Side-chain changes in a nanobody against a DUF4314 protein

The target is a DUF4314 domain-containing protein from Bacillaceae: MTLTEAEQPTSHTVVNKKIIENIQRLYKKGLQVELLNINDKSINIPVGTKAEVVGTDDQGRIFVKLPTNRIISLHFGQDQFKLGG

The starting nanobody, numbered sequentially along its chain: QVQLVESGGGLVQPGGSLRLSCVDSRSISGFTMMNWYRQAPGKERELVAALITKTLTVYADSVKGRFTISRDNAKNTVYLQMRDLKPEDTAVYYCNLESGRPGGENPWGQGTQVTVSS

Every structure here is computed, and every binding outcome is a prediction from a modelled interface, not a measurement.

Against the target, the mutant with L56M and R101G is predicted to perform worse than the starting design, our first reference. In the reference, Leu56 in CDR2 rests on the target's Gly55 and Phe63. Arg101 in CDR3 hydrogen bonds to the target's backbone at Asn39 and Ser73, lies against His75 and forms a salt bridge with Asp79. Glycine has no side chain for this work, which is a plausible cause, but the mutant cannot be placed reliably and Met56 may contribute. The reference stays.

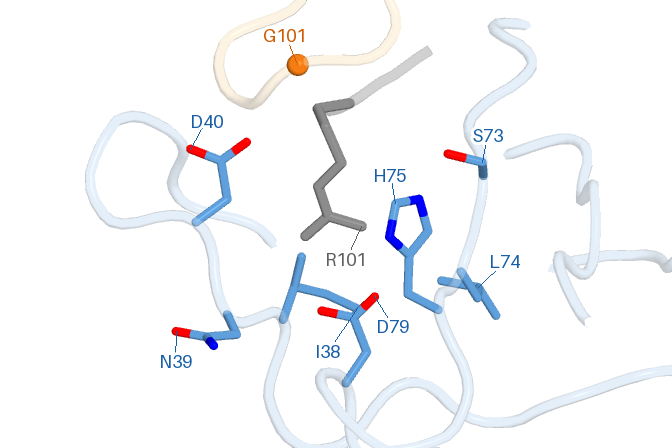
R101G near target Asn39, Ser73, His75 and Asp79, with the mutant laid onto the earlier pose, the old side chain gray, the new one orange and target residues blue. Each close-up shows one of several predicted models, with close polar atoms joined by dashes; a bond that most other predictions lack is treated as absent in the text.

If the binder is changed by I52M and G104D, it is expected to bind less strongly. Ile52 in CDR2 sits against the target's hydrophobic Phe63 and Ile71, while Gly104 in CDR3 only grazes target Arg70. A more flexible side chain at 52 or a less flexible backbone at 104 could be responsible, but the modelled pose is too uncertain to tell. Neither change is kept.

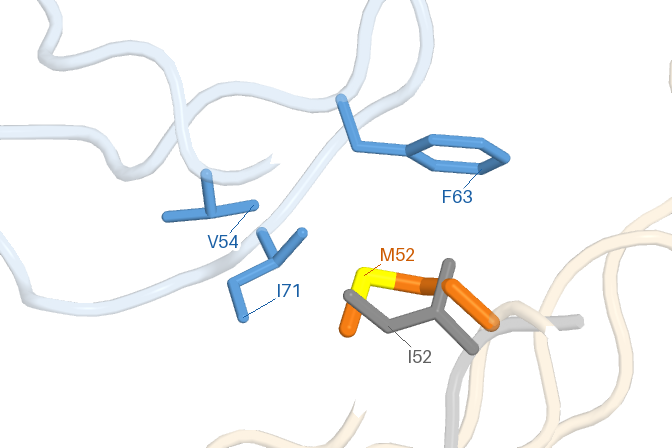
I52M beside target Val54, Phe63 and Ile71.

For predicted binding, V58Y is highly beneficial. Val58 in CDR2 touches only the target's Val54, whereas tyrosine also reaches Lys65 and Ile71. A broad aromatic ring can cover both branched hydrophobic residues and the carbon stem of a lysine, which probably explains the gain. The backbone of binder Arg101 also picks up a hydrogen bond to target Arg70. This mutant becomes the reference.

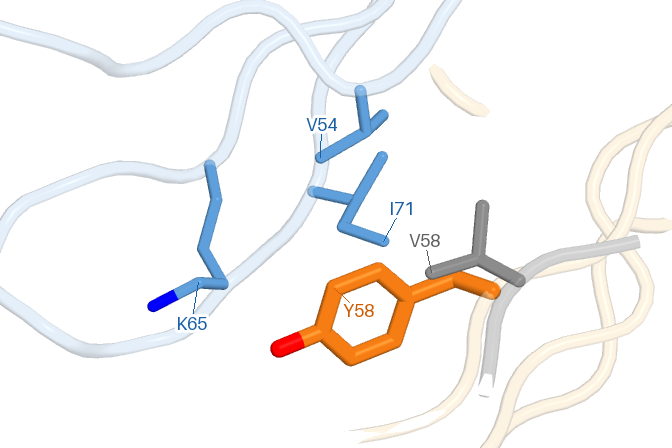
V58Y with target Val54, Lys65 and Ile71.

For the mutant with M33I and E98D, we'd expect stronger binding than the reference's. In CDR1, Met33 contacts only target Ile71 in the current model, and isoleucine adds Phe63. In CDR3, the shorter Asp98 gives up glutamate's packing against target Arg70 but preserves the salt bridge. Better coverage of the hydrophobic patch is a reasonable explanation, though the two effects cannot be separated. Both changes enter the reference.

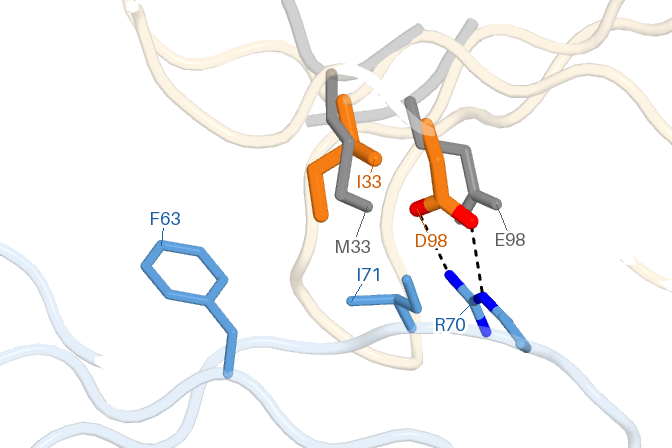
M33I and E98D with target Phe63, Arg70 and Ile71.

Next comes G103D, which is probably indistinguishable from the reference in modelled binding. Gly103 in CDR3 hydrogen bonds through its backbone to target Asp40. Aspartate replaces that bond with packing on Asp40 and brings like charges together. The added contact may offset those costs, and the reference stands.

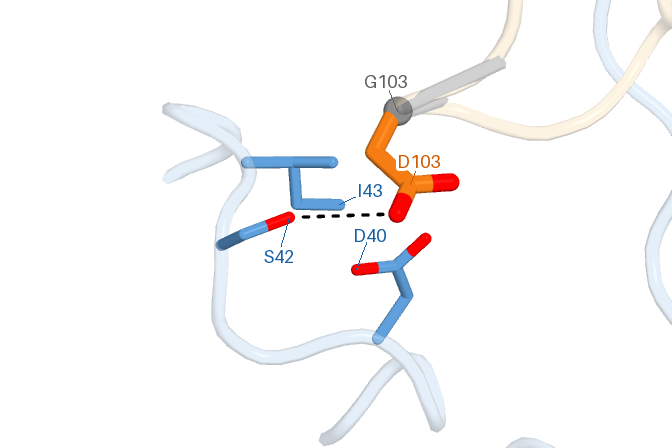
G103D near target Asp40, Ser42 and Ile43.

Consider P102W. It makes no appreciable difference to predicted binding. Pro102 in CDR3 nestles among the target's Ile38, Asp40, Ile43, Ile45 and Ile72, and its backbone bonds to Arg70. Tryptophan merely brushes Asp40 and Ser42, while binder Glu105 comes to lie on Arg70. The contacts do not readily explain why so much packing is dispensable. Proline stays for now.

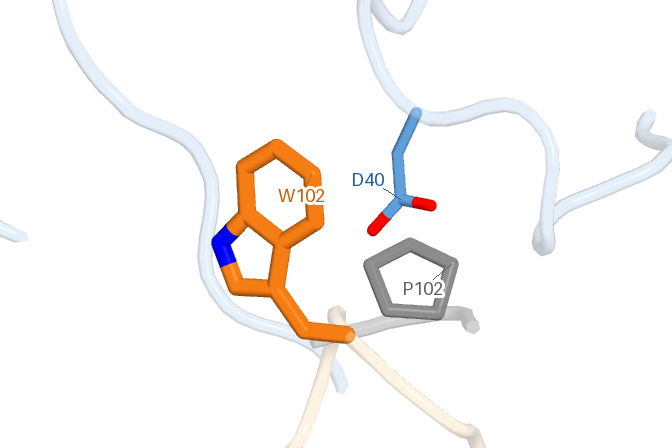
P102W near target Asp40, with the old binder laid onto the new pose.

Against the target, the mutant with Y58Q and N106V is predicted to perform far worse than the reference. Gln58 still reaches target Val54 and Ile71 but loses Lys65, and the framework's Tyr37 stops packing on target Asn69. Position 106 in CDR3 hardly meets target Arg70 with either side chain. Given the earlier gain from tyrosine, losing the ring is the likelier cause, although Val106 is not tested alone. We keep the reference.

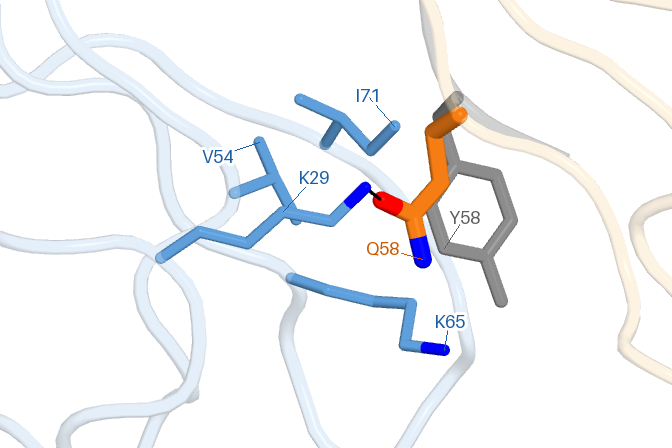
Y58Q with target Lys29, Val54, Lys65 and Ile71.

If the binder is changed by T53Y and G100L, it is expected to bind about as strongly. In CDR2, Thr53 touches target Phe63, whereas tyrosine lies against Asp57, Gln59 and Arg61 and hydrogen bonds to Gln59. In CDR3, Leu100 trades glycine's backbone bonds with target Ser73 for packing on Phe63 and Ile72. Binder Ile33 loses Phe63, and Arg101 loses its bonds to target Asn39 and Arg70. Gains and losses seem to cancel, and neither change is adopted.

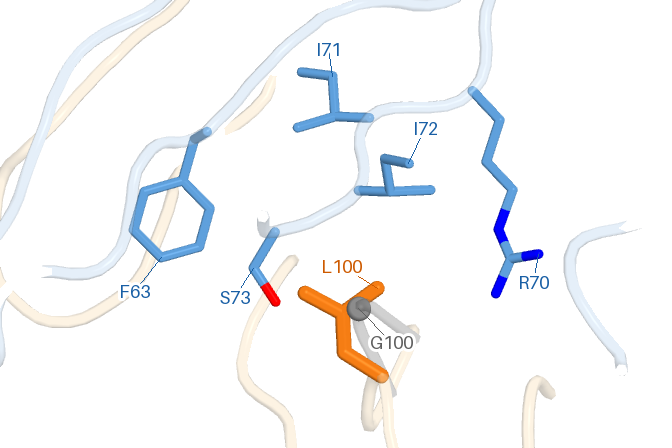
G100L with target Phe63, Ile72 and Ser73.

For predicted binding, the pair F31W and N106K is inconsequential. Position 31 in CDR1 makes no lasting contact with either aromatic side chain. Lys106 packs against target Arg70, but puts a positive charge beside another, perhaps cancelling any benefit. The reference is unchanged.

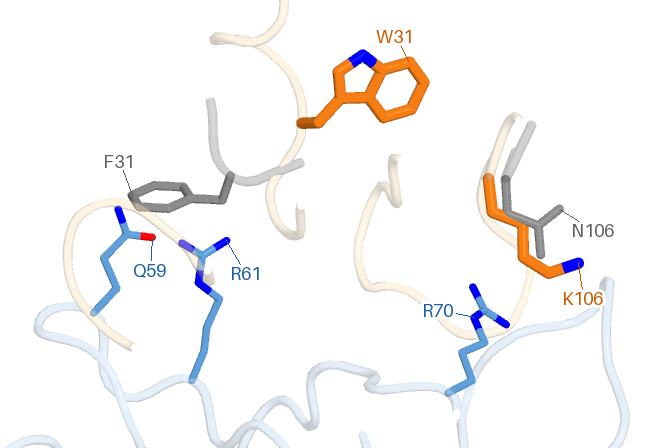
F31W and N106K with target Gln59, Arg61 and Arg70.

For the G100W mutant, we'd expect weaker binding than the reference's. Tryptophan lies on target Ile43, Ile72 and Ser73, but glycine's hydrogen bonds to Ser73 disappear. As in the leucine mutant, binder Ile33 loses target Phe63, and Arg101 loses its bonds to Asn39 and Arg70. Bulk here appears to disturb neighbouring contacts, this time without enough compensation. The change is dropped.

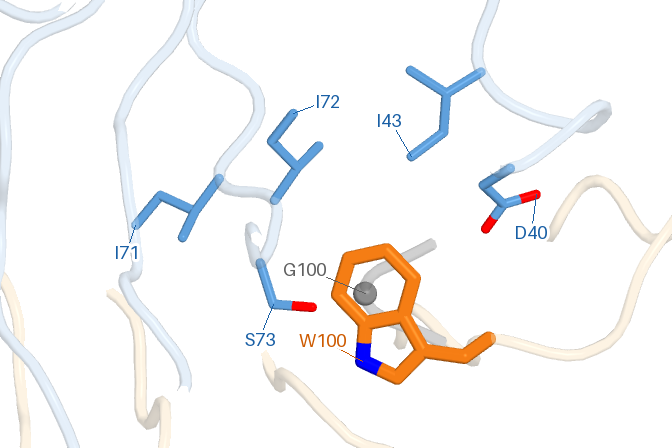
G100W with target Ile43, Ile72 and Ser73, the old binder laid onto the new pose.

Next come G100N and P102S, together probably tighter than the reference in the model. The small amide of Asn100 hydrogen bonds to both the backbone and the side chain of target Ser73. Ser102 has none of proline's contacts, and binder Arg101 and Gly103 lose their backbone bonds to target Arg70 and Asp40, respectively. However, Arg101 now packs on Asp40 and Ile43 and adds a salt bridge to Asp40. The loop seems to settle in a way that makes better use of its arginine. Both changes are carried forward.

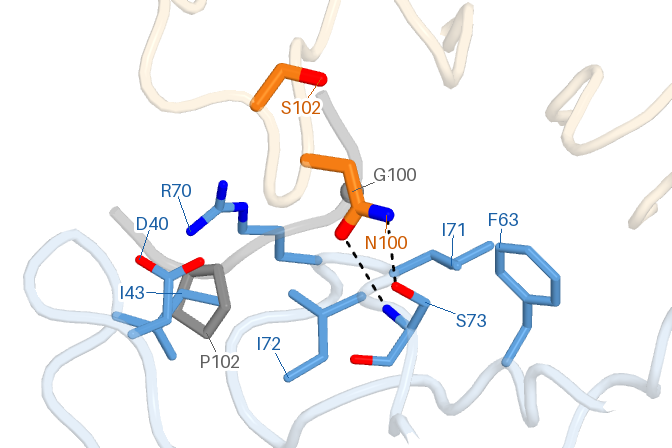
G100N and P102S with target Asp40, Ile43, Arg70 and Ser73.

Consider N100D with R101K. The pair greatly hurts predicted binding. Asp100 hydrogen bonds to target Ser73 and His75 and pairs with Arg61, but loses the bond to the Ser73 backbone. Lys101 retains Ser73, His75 and Asp79 while losing Asn39, Asp40 and Ile43. Lysine's single amino group probably cannot bridge as many partners as arginine's flat guanidinium, and aspartate lacks asparagine's hydrogen bond donor. Either could matter, and the reference stays.

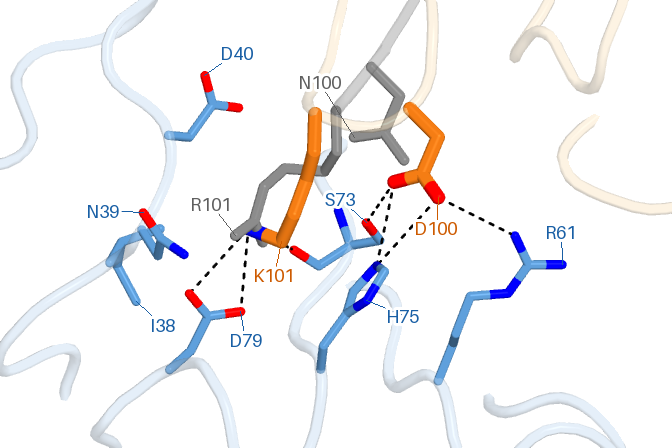
N100D and R101K with target Asn39, Asp40, Arg61, Ser73, His75 and Asp79.

Against the target, the N100G mutant is predicted to perform worse than the reference. Glycine offers target Ser73 only a backbone-to-backbone bond, and binder Arg101 stops packing on Asp40. A new contact between framework Leu47 and target Lys65 does not make up for this. Because Ser102 is still present, this reversal shows that Asn100 itself contributes in the model, so it is retained.

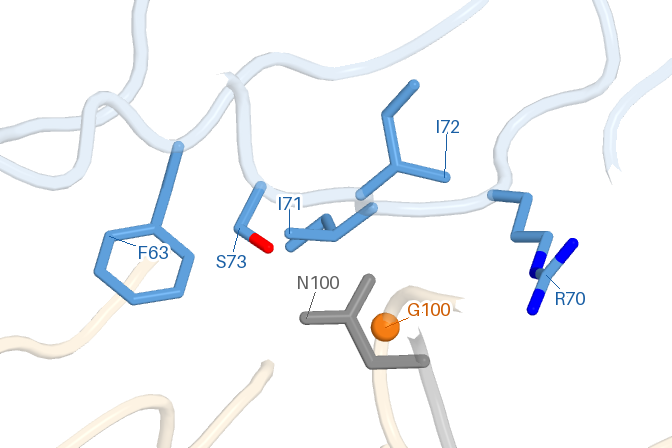
N100G with target Ile71, Ile72 and Ser73.

If the binder is changed by G30S and N100G, it is expected to bind less strongly. Position 30 in CDR1 has no stable target contact before or after. Gly100 again holds target Ser73 by backbone alone, and binder Arg101 loses Ile43, although the loop gains backbone bonds to Asp40, Ser42 and Arg70. The missing asparagine is probably explanation enough. The reference stands.

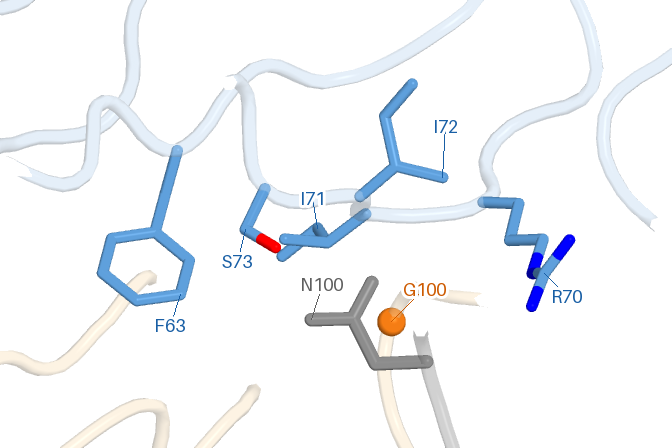
N100G with target Arg70, Ile72 and Ser73.

For predicted binding, I52P is inconsequential. Proline covers target Phe63 and Ile71 as isoleucine does, and binder Asn100 gains packing on Ile72. A compact nonpolar side chain appears sufficient here, but it brings no advantage, so Ile52 remains.

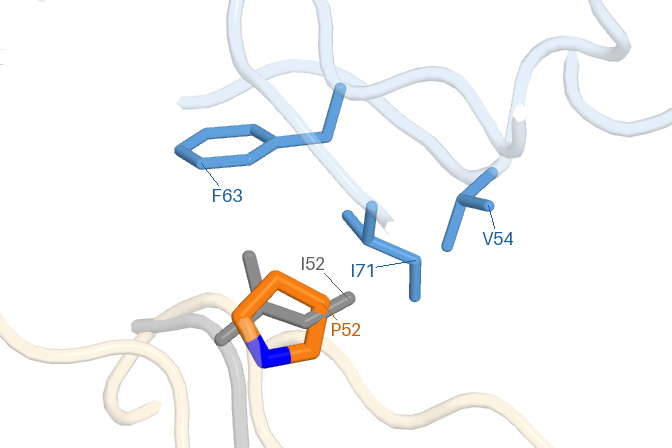
I52P with target Val54, Phe63 and Ile71.

For the D98Y mutant, we'd expect much weaker binding than the reference's. Tyrosine hydrogen bonds to target Asp40 and lies on Ile72, but the salt bridge with Arg70 is gone. Binder Asn100 and Arg101 both lose their bonds to the Ser73 backbone, and Arg101 leaves Ile43. The ring probably both removes a useful charge pair and displaces the loop. Asp98 stays.

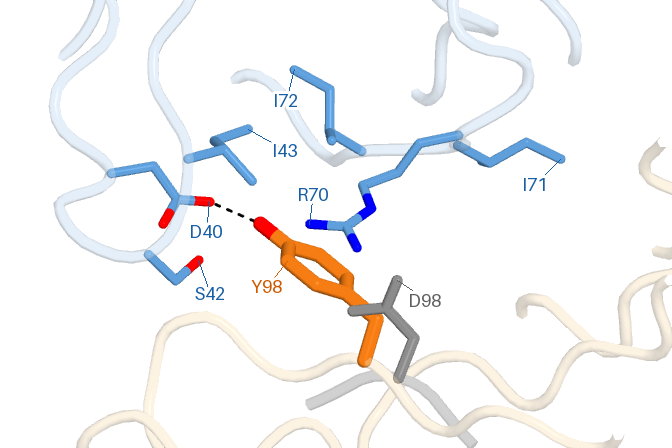
D98Y with target Asp40, Arg70 and Ile72.

Next come I52P and N100G together, probably looser than the reference in the model. Pro52 now touches only target Phe63, and Gly100 has just its backbone bond to Ser73. Binder Tyr58 loses target Ile71 and framework Arg45 loses Asn69, while CDR3 gains backbone bonds to Asp40 and Arg70. Since proline alone is neutral and glycine alone is harmful, N100G is the likely cause. Neither is kept.

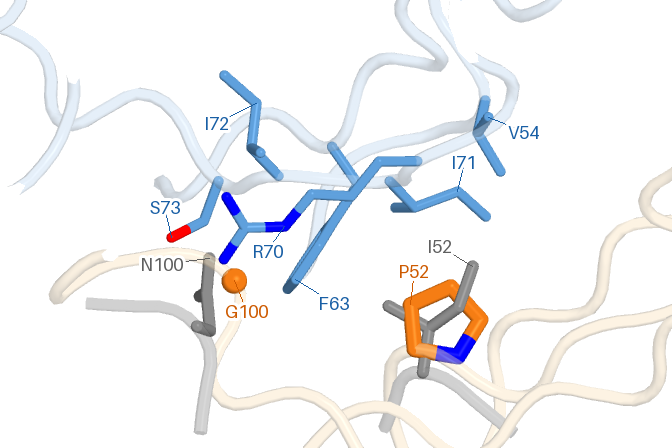
I52P and N100G with target Phe63, Ile71 and Ser73.

Consider T32Y. It leaves predicted binding about the same. Neither threonine nor tyrosine makes a persistent contact from this CDR1 position, so the ring apparently has nothing to act on. The reference is unchanged.

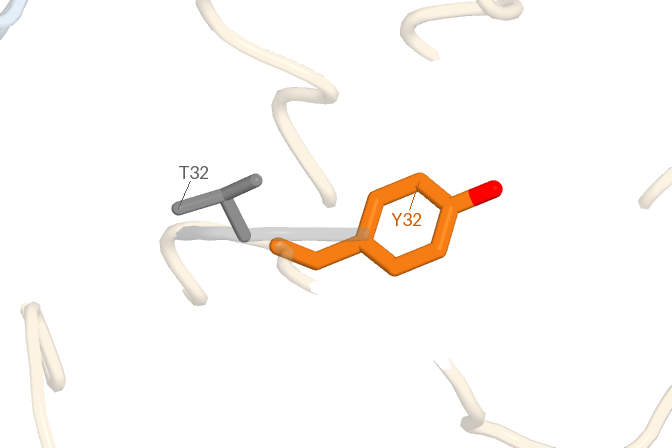
T32Y, with no target residue close enough to be drawn.

The best design carries M33I, V58Y, E98D, G100N and P102S. Its modelled interface is confident, and it is predicted to bind far better than the start: QVQLVESGGGLVQPGGSLRLSCVDSRSISGFTIMNWYRQAPGKERELVAALITKTLTYYADSVKGRFTISRDNAKNTVYLQMRDLKPEDTAVYYCNLDSNRSGGENPWGQGTQVTVSS

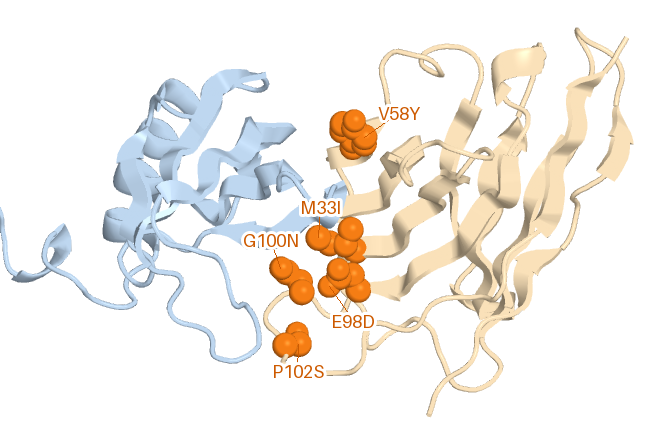
The final complex, with the target pale blue, the binder pale orange and side chains that differ from the start as orange spheres.

The predictions favor a binder that covers the target's Phe63 and Ile71 with nonpolar side chains, here Ile33, Leu47, Ile52 and Leu56, and that extends an aromatic ring from position 58 across target Val54, Lys65 and Ile71. Framework Tyr37 and Arg45 add hydrogen bonds at target Asn69.

In CDR3, they favor specific polar partners: an acid at 98 for target Arg70, asparagine at 100 for Ser73, and arginine at 101 to span Asn39, Asp40, His75 and Asp79. They argue against large aromatics at 98 or 100, a return to glycine at 100, and mutants that give up Tyr58 or Arg101, though those two losses are seen only alongside other changes. Extra bulk at 31, 32 or 102, or a like charge placed beside target Asp40 or Arg70, brings no predicted gain.